Nanobody substitutions against chorismate mutase AroH

Target, chorismate mutase AroH: MVRGIRGAITVEEDTPEAIHQATRELLLKMLEANGIQSYEELAAVIFTVTEDLTSAFPAEAARQIGMHRVPLLSAREVPVPGSLPRVIRVLALWNTDTPQDRVRHVYLREAVRLRPDLESAQ

Starting nanobody (VHH): QLQLVESGGGLVQAGGSLRLSCTASGSVFLMGWFRQGPGKEREFVAVIDWESGTAYYVDSVKGRFTISRDNAKNTLYLQMNSLKSEDTAVYYCAAIAVEGGKYYFYWGKGTRVTVSS

A model of the two together, with the target as the first chain:
Amino acid sequence: MVRGIRGAITVEEDTPEAIHQATRELLLKMLEANGIQSYEELAAVIFTVTEDLTSAFPAEAARQIGMHRVPLLSAREVPVPGSLPRVIRVLALWNTDTPQDRVRHVYLREAVRLRPDLESAQ
Amino acid sequence: QLQLVESGGGLVQAGGSLRLSCTASGSVFLMGWFRQGPGKEREFVAVIDWESGTAYYVDSVKGRFTISRDNAKNTLYLQMNSLKSEDTAVYYCAAIAVEGGKYYFYWGKGTRVTVSS
């Protein structure tokens, strides 16, 4: 069956290095938190970036950690006024028998503040 | 089955240094370190691409920790300098291996590092 894993992280500045570092940190934590043992378990990974992040594709960070065969998509996040700036969001589609309530969603740095209704990483 | 064996943990005073090692039993694509502090979730520390030697670090350890590898010994190292009490954790070696064209993840059992003030 397929489960969605949500992830989010903030980035200190709009540079390729900062975007890639934040994305690698987030992806590696999502893999660890869910006990993912192989990239073959991932059907796809979808990224969004806020309008203030323009200098790099977060999907390149996924390739830097070996996601060469996983379908990747990068997109622009909806620009809601007042939303937290410099956010990278991830939706990973995971082939797993893990129950929905045992999937570990990951929010790092300032992004933990975006989801107060998800204080646990459900 | 890839096996990862960590060593080098111990007790050290703040400002001190330790070097962690992790030996892999087979070929790897990436290796790295995670750590879990008391009452915290496991967090990323550093990773190194095995072929190129290119390294990436979490911001909190940049300038203090250095990840490296010895291809001949199939061994990963973490040199930890200027240690702080916040660095107290169990440090886990992690690896990504390619087997039959697929990427697999392996974890060590961990080595404890305690930094006293």

The site comprised a target helix running through Gln21 to Glu32, the following stretch from Ile36 to Glu40, and a second helix ending in a loop, from Arg63 to Arg69. Numbering is sequential along each chain and follows no antibody scheme. All structures and binding effects described here were computed, and none was measured.

In the starting model, the binder's framework lay against the first helix. Its Phe34 and Phe44 covered target Leu28, while its Glu41 and Arg42 formed salt bridges with target Lys29 and Glu32, respectively. The binder's third complementarity-determining region, CDR3, ran alongside target Gln37 to Glu40, with main-chain hydrogen bonds from binder Tyr103 and Phe105. In CDR1, Phe29 and Leu30 rested on target Ile65. Each step was made on the running best and compared with it.

1. Y104N, in CDR3, was expected to enhance affinity. The tyrosine had rested against target Ser38, and the asparagine formed a hydrogen bond with that residue instead. A short amide is a natural partner for a small polar loop residue, which may explain the gain in this background. This variant became the running best.

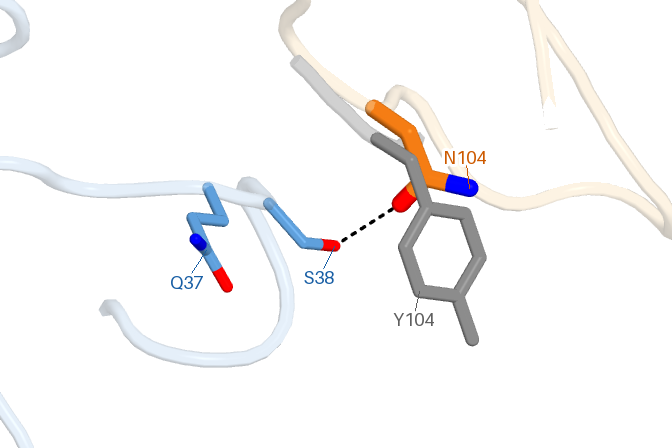
Y104N beside target Gln37 and Ser38, with the old side chain in gray, the new one in orange and target residues in blue. Here and below, any dashes link polar atoms that lie close in one sampled model; some don't hold up in repeat predictions, and the text doesn't count them.

2. With N104P and F105H together, predicted affinity was far lower. Binder Asn104 had hydrogen-bonded to target Ser38, while binder Phe105 had contacted target Leu31 and Ile36 through Tyr39 and paired its backbone with Gln37. The variant could not be placed reliably on the target. Proline restricts the backbone and histidine is more polar than phenylalanine, so either could have disturbed this stretch of CDR3. Neither was kept.

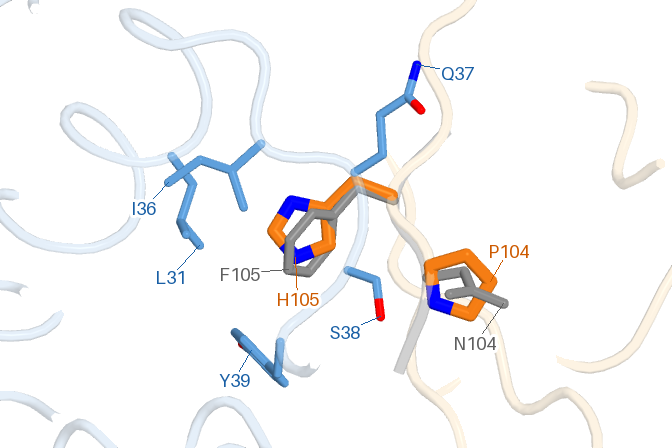
N104P and F105H overlaid on the earlier design's pose, near target Leu31 and Ile36 to Tyr39.

3. F105V alone was computed to be strongly unfavorable. The binder's phenyl ring had spanned target Leu31 and the neighboring loop, and the valine variant gave no dependable model of the complex. The shorter side chain may have given up packing that this particular design relied on, although one background could not establish a general size requirement. The running best retained Phe105.

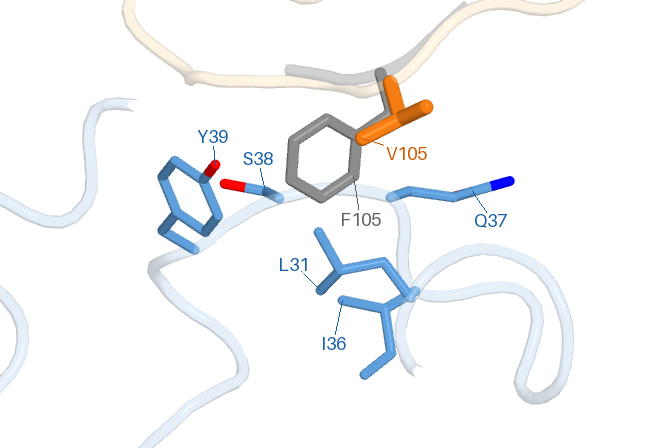
F105V superimposed on the earlier design's pose, with target Leu31 and Ile36 to Tyr39.

4. Y103K, in CDR3, was expected to help. The tyrosine had lain against target Tyr39, Gly66 and His68. Lysine kept the Tyr39 packing and the backbone hydrogen bond to target Ser38, and added hydrogen bonds to His68 and the backbone of Gly66, although the main-chain pairing with Tyr39 was absent from this model. Binder Phe29 also gained contact with target His68. Lysine probably suited the position because its aliphatic stem could lie along a ring while its amino group reached acceptors in the target loop. Lys103 was carried forward with Asn104.

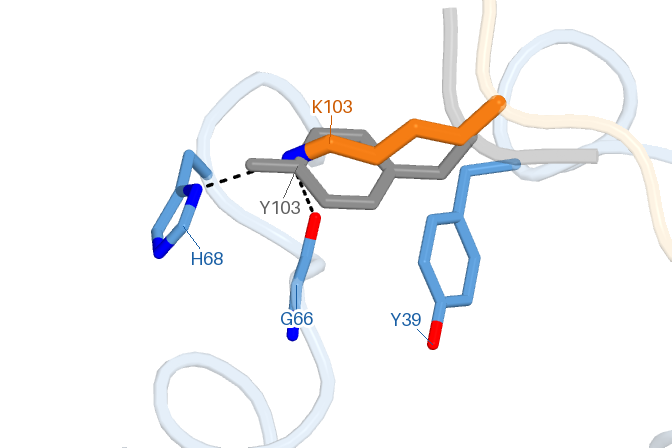
Y103K among target Tyr39, Gly66 and His68.

5. The pair F29L and G101E was expected to reduce affinity sharply. In CDR1, Phe29 had covered target Ile65, Gly66 and His68, whereas Gly101 in CDR3 had only grazed target Arg69. No trustworthy bound arrangement emerged, so there was no evidence that the glutamate paired with that arginine. Loss of the broad aromatic face was a plausible cause, but so was loss of a flexible glycine. Both substitutions were dropped.

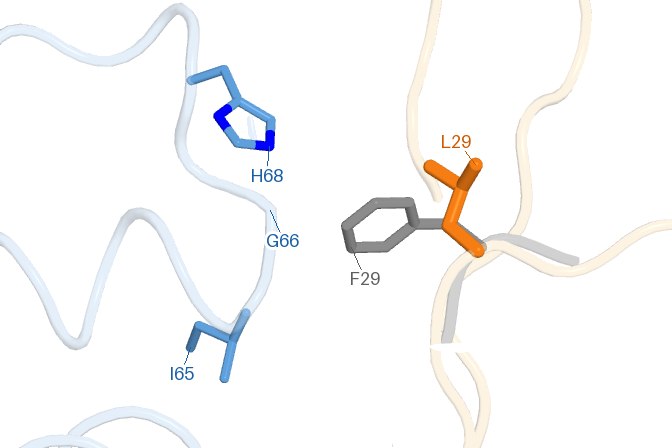
F29L beside target Ile65, Gly66 and His68.

6. Predicted affinity was higher after G101S and F105L, both in CDR3. Binder Ser101, like the glycine, made only glancing contact with target Arg69. Binder Leu105 preserved the backbone pairing with target Gln37 and the packing against Leu31 and Gln37 through Tyr39, but no longer reached Ile36. Binder Lys103 also lost its hydrogen bond to target Gly66. Leucine appeared to be an adequate nonpolar replacement, yet these contacts did not explain the improvement. Both substitutions entered the running best.

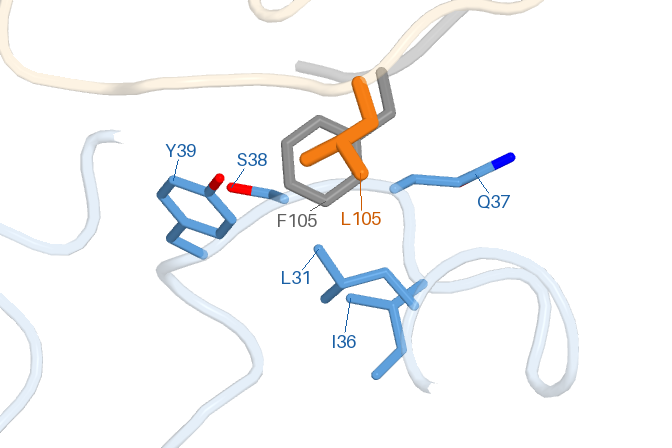
F105L against target Leu31 and Ile36 to Tyr39.

7. V47F, just before CDR2, and I96M, near the start of CDR3, were together expected to hurt badly. Binder Val47 had touched target Leu28, and binder Ile96 had touched target Tyr39. The variant had no convincing placement. A bulky ring might have crowded the first contact, or a longer, more flexible methionine might have fitted the second poorly, but the two effects could not be separated. The running best stood.

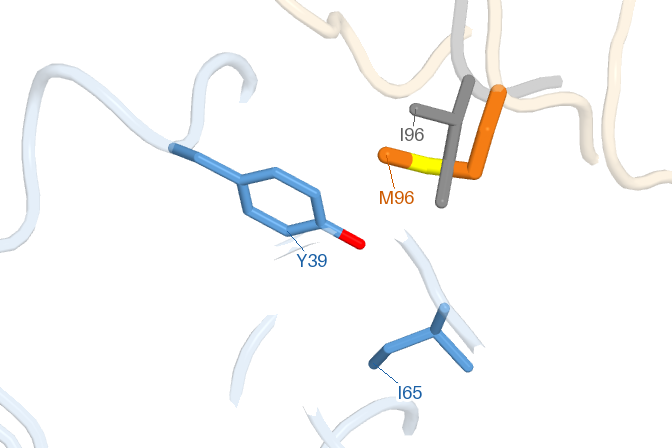
I96M near target Tyr39 and Ile65.

8. The combination of F29Y, S101G, K102R and K103Y was computed to be highly unfavorable. In the running best, Phe29 lay over target Gln64, Ile65, Gly66 and His68, Ser101 brushed target Arg69, and Lys102 leaned on target Glu40. Binder Lys103 hydrogen-bonded to target His68 and again paired with the Tyr39 backbone. The variant's contacts could not be assigned with confidence. Reversing the helpful substitution of step 4 may have contributed, as may the new hydroxyl at position 29. None of the four was retained.

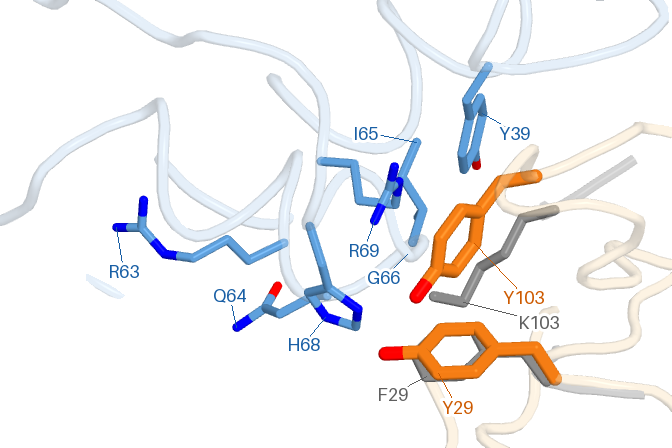
K103Y and F29Y laid onto the earlier design's pose, with target Tyr39, Arg63 to Gly66, His68 and Arg69.

9. F29Y, K103F, N104D and L105I left predicted affinity much lower. They altered both the CDR1 contact around target Ile65 and the CDR3 segment paired with target Gln37 to Tyr39, and no reliable complex was obtained. Phenylalanine could not supply the side-chain hydrogen bond that binder Lys103 had made to target His68. Aspartate brought a charge to the position facing target Ser38, and isoleucine changed the shape facing target Leu31. F29Y was shared with step 8 but was not isolated in either, so the cause remained open. The set was discarded.

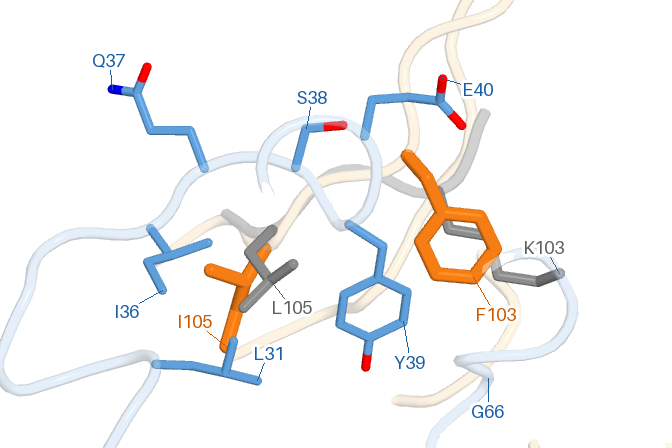
K103F and L105I overlaid on the earlier design's pose, beside target Leu31, Ile36 to Glu40 and Gly66.

10. Y56E, just after CDR2, combined with N104L in CDR3, was expected to reduce affinity greatly. Binder Tyr56 had rested against target Arg24, and binder Asn104 had hydrogen-bonded to target Ser38. Glutamate could in principle attract the arginine, but no credible bound model arose to support that. Losing the ring's flat packing surface, the amide's hydrogen bond, or both may have been responsible. The running best was unchanged.

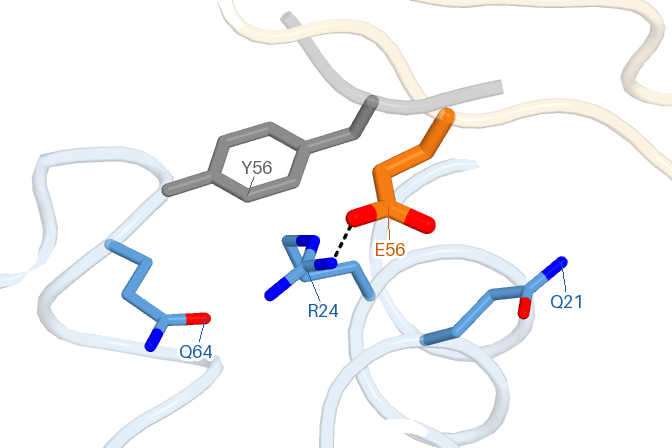
Y56E with target Gln21, Arg24 and Gln64.

11. S101R with K103G was expected to hurt severely. Binder Ser101 had been at the very edge of contact with target Arg69, while binder Lys103 had engaged target Ser38, Tyr39, Gly66 and His68. The variant's position on the target was uncertain. Glycine removed the side chain that bridged two parts of the site and may have loosened CDR3, while arginine could have brought a like charge near Arg69. Neither was carried forward.

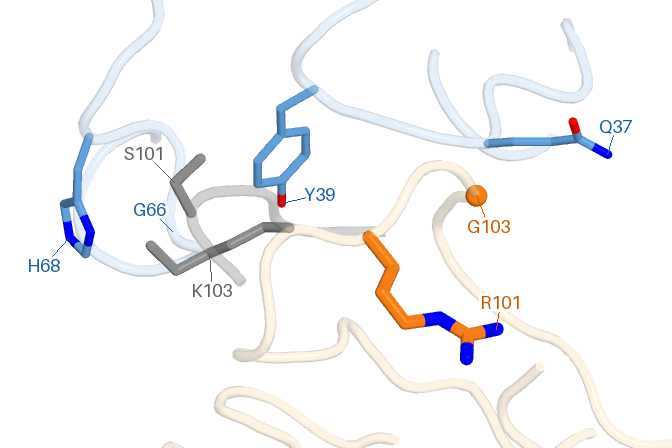
K103G and S101R superimposed on the earlier design's pose, near target Gln37, Tyr39, Gly66 and His68.

12. D49N and S52D in CDR2, together with N104Y and L105V in CDR3, were computed to be favorable. Binder positions 49 and 52 made no persistent target contact before or after. The restored Tyr104 exchanged the hydrogen bond to target Ser38 for packing. Binder Val105 kept its contact and backbone pairing with target Gln37 but gave up Leu31, Ser38 and Tyr39, while binder Lys103 regained its hydrogen bond to the backbone of target Gly66. That bond may have helped, but the contacts did not fully explain the result. Valine had been strongly unfavorable in step 3 and asparagine had outperformed tyrosine in step 1, so preferences at 104 and 105 may have depended on the surrounding sequence, or other changes may have offset their cost. All four joined the running best.

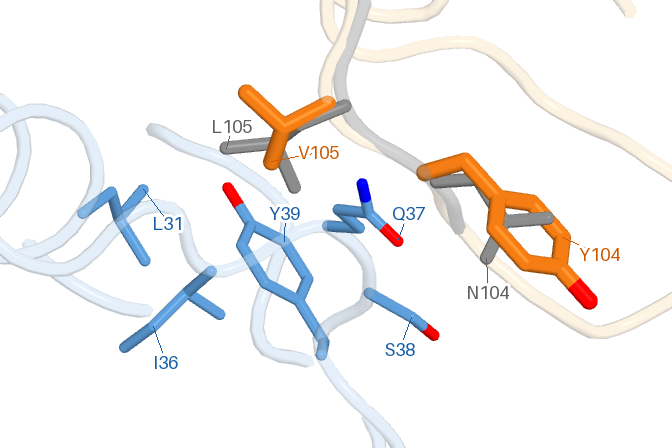
L105V and N104Y alongside target Leu31 and Ile36 to Tyr39.

13. Predicted affinity was far lower with F29G. The binder's Phe29 had covered target Gln64, Ile65, Gly66 and His68, where the second helix gives way to a loop, and without it no well-defined complex was found. This single substitution isolated the position and suggested that the ring was an important anchor, although glycine could also have made CDR1 too flexible. Phe29 stayed.

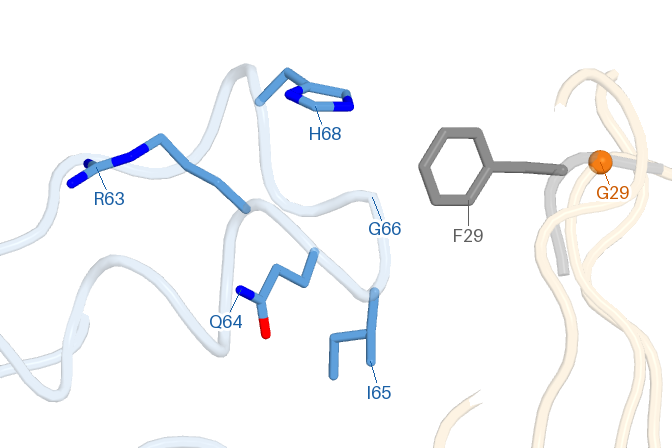
F29G facing target Arg63 to Gly66 and His68.

14. F29I was expected to reduce affinity steeply. Isoleucine preserved the nonpolar character of the side chain that had lain across target Ile65 and its neighbors, yet the variant could not be positioned with any certainty. Hydrophobicity alone therefore seemed insufficient. A flat ring probably fitted over target Gly66, which has no side chain, better than a branched aliphatic group could. The substitution was set aside.

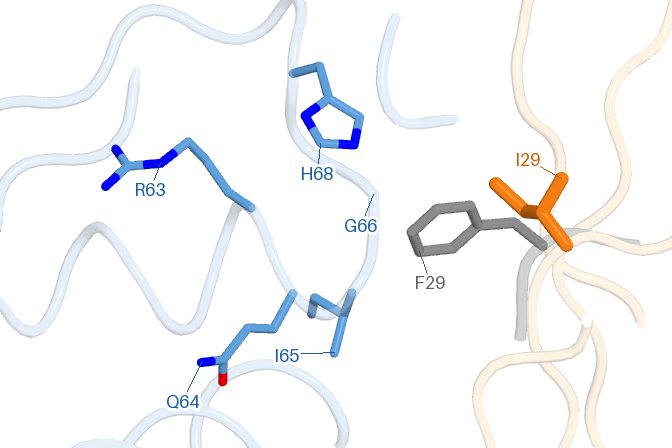
F29I next to target Arg63 to Gly66 and His68.

15. F29H was computed to be very unfavorable. Histidine offered a flat aromatic ring to the same target patch, from Gln64 to His68, but gave no dependable binding geometry. Its ring is smaller and more polar than that of phenylalanine. Taken with the other variants at binder position 29, this suggested a need for size, flatness and nonpolar character together. The running best kept phenylalanine.

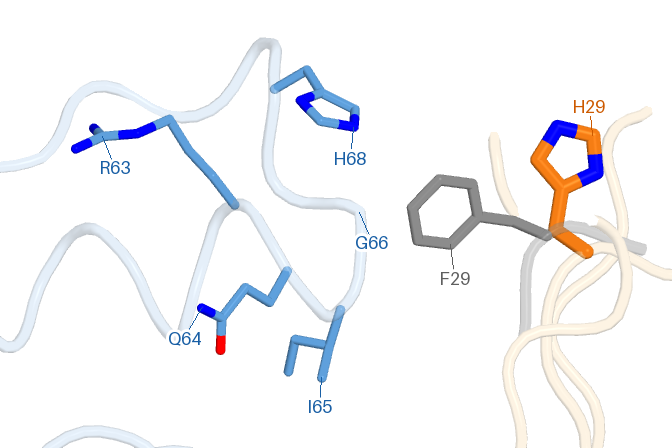
F29H shown with target Arg63 to Gly66 and His68.

16. I96L was expected to hurt substantially. Binder Ile96 had sat against target Tyr39, and the leucine variant yielded no reliable contacts to compare. The two residues have the same mass and similar hydrophobicity, so the position of the branch may have mattered, either for meeting Tyr39 or for supporting the base of CDR3. Methionine in step 7 also lacked that β-branch. Ile96 was retained.

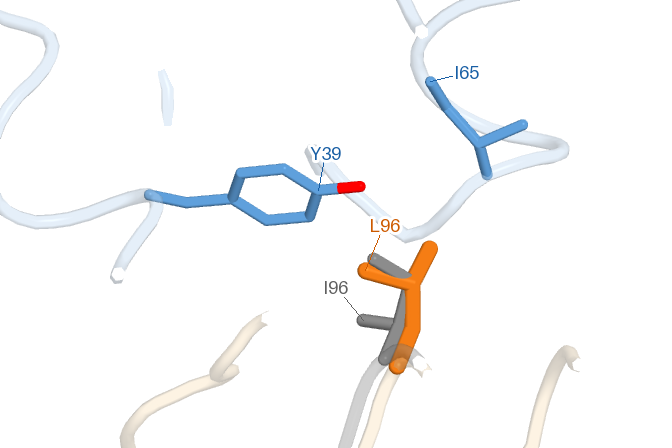
I96L beside target Tyr39 and Ile65.

The overall best design was the one from step 12: QLQLVESGGGLVQAGGSLRLSCTASGSVFLMGWFRQGPGKEREFVAVINWEDGTAYYVDSVKGRFTISRDNAKNTLYLQMNSLKSEDTAVYYCAAIAVEGSKKYVYWGKGTRVTVSS

It differed from the start by D49N, S52D, G101S, Y103K and F105V, with position 104 having returned to tyrosine. Its predicted affinity was far higher than that of the starting nanobody, and its interface was modelled with confidence.

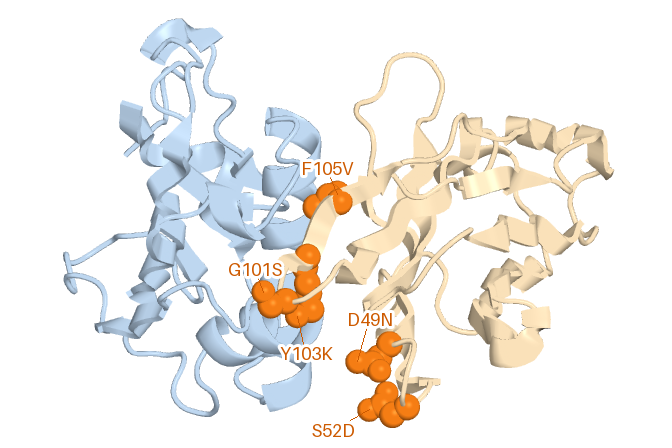
The whole final complex, with the target in pale blue, the binder in pale orange and side chains that differ from the start as orange spheres.

Against this target, the predictions favored a binder with phenylalanine at 29 to cover the patch around target Ile65 and Gly66, and isoleucine at 96 against target Tyr39. At binder position 103 they favored lysine, which combined packing on Tyr39 with hydrogen bonds to target Gly66 and His68. The backbone at binder 103 and 105 paired with target Tyr39 and Gln37. Side-chain preferences along that segment were less fixed: asparagine or tyrosine served at 104, and phenylalanine, leucine or valine at 105, though valine succeeded only alongside other changes.

The favored designs all kept binder Phe34 and Phe44 over target Leu28, binder Tyr56 by target Arg24, and binder Glu41 and Arg42 opposite target Lys29 and Glu32, although none of these was tested alone. The predictions argued most clearly against replacing Phe29 or Ile96, even with similar residues. Proline or glycine in the paired CDR3 segment, extra bulk at 47 and glutamate at 56 also looked best avoided, but that evidence came only from combined substitutions.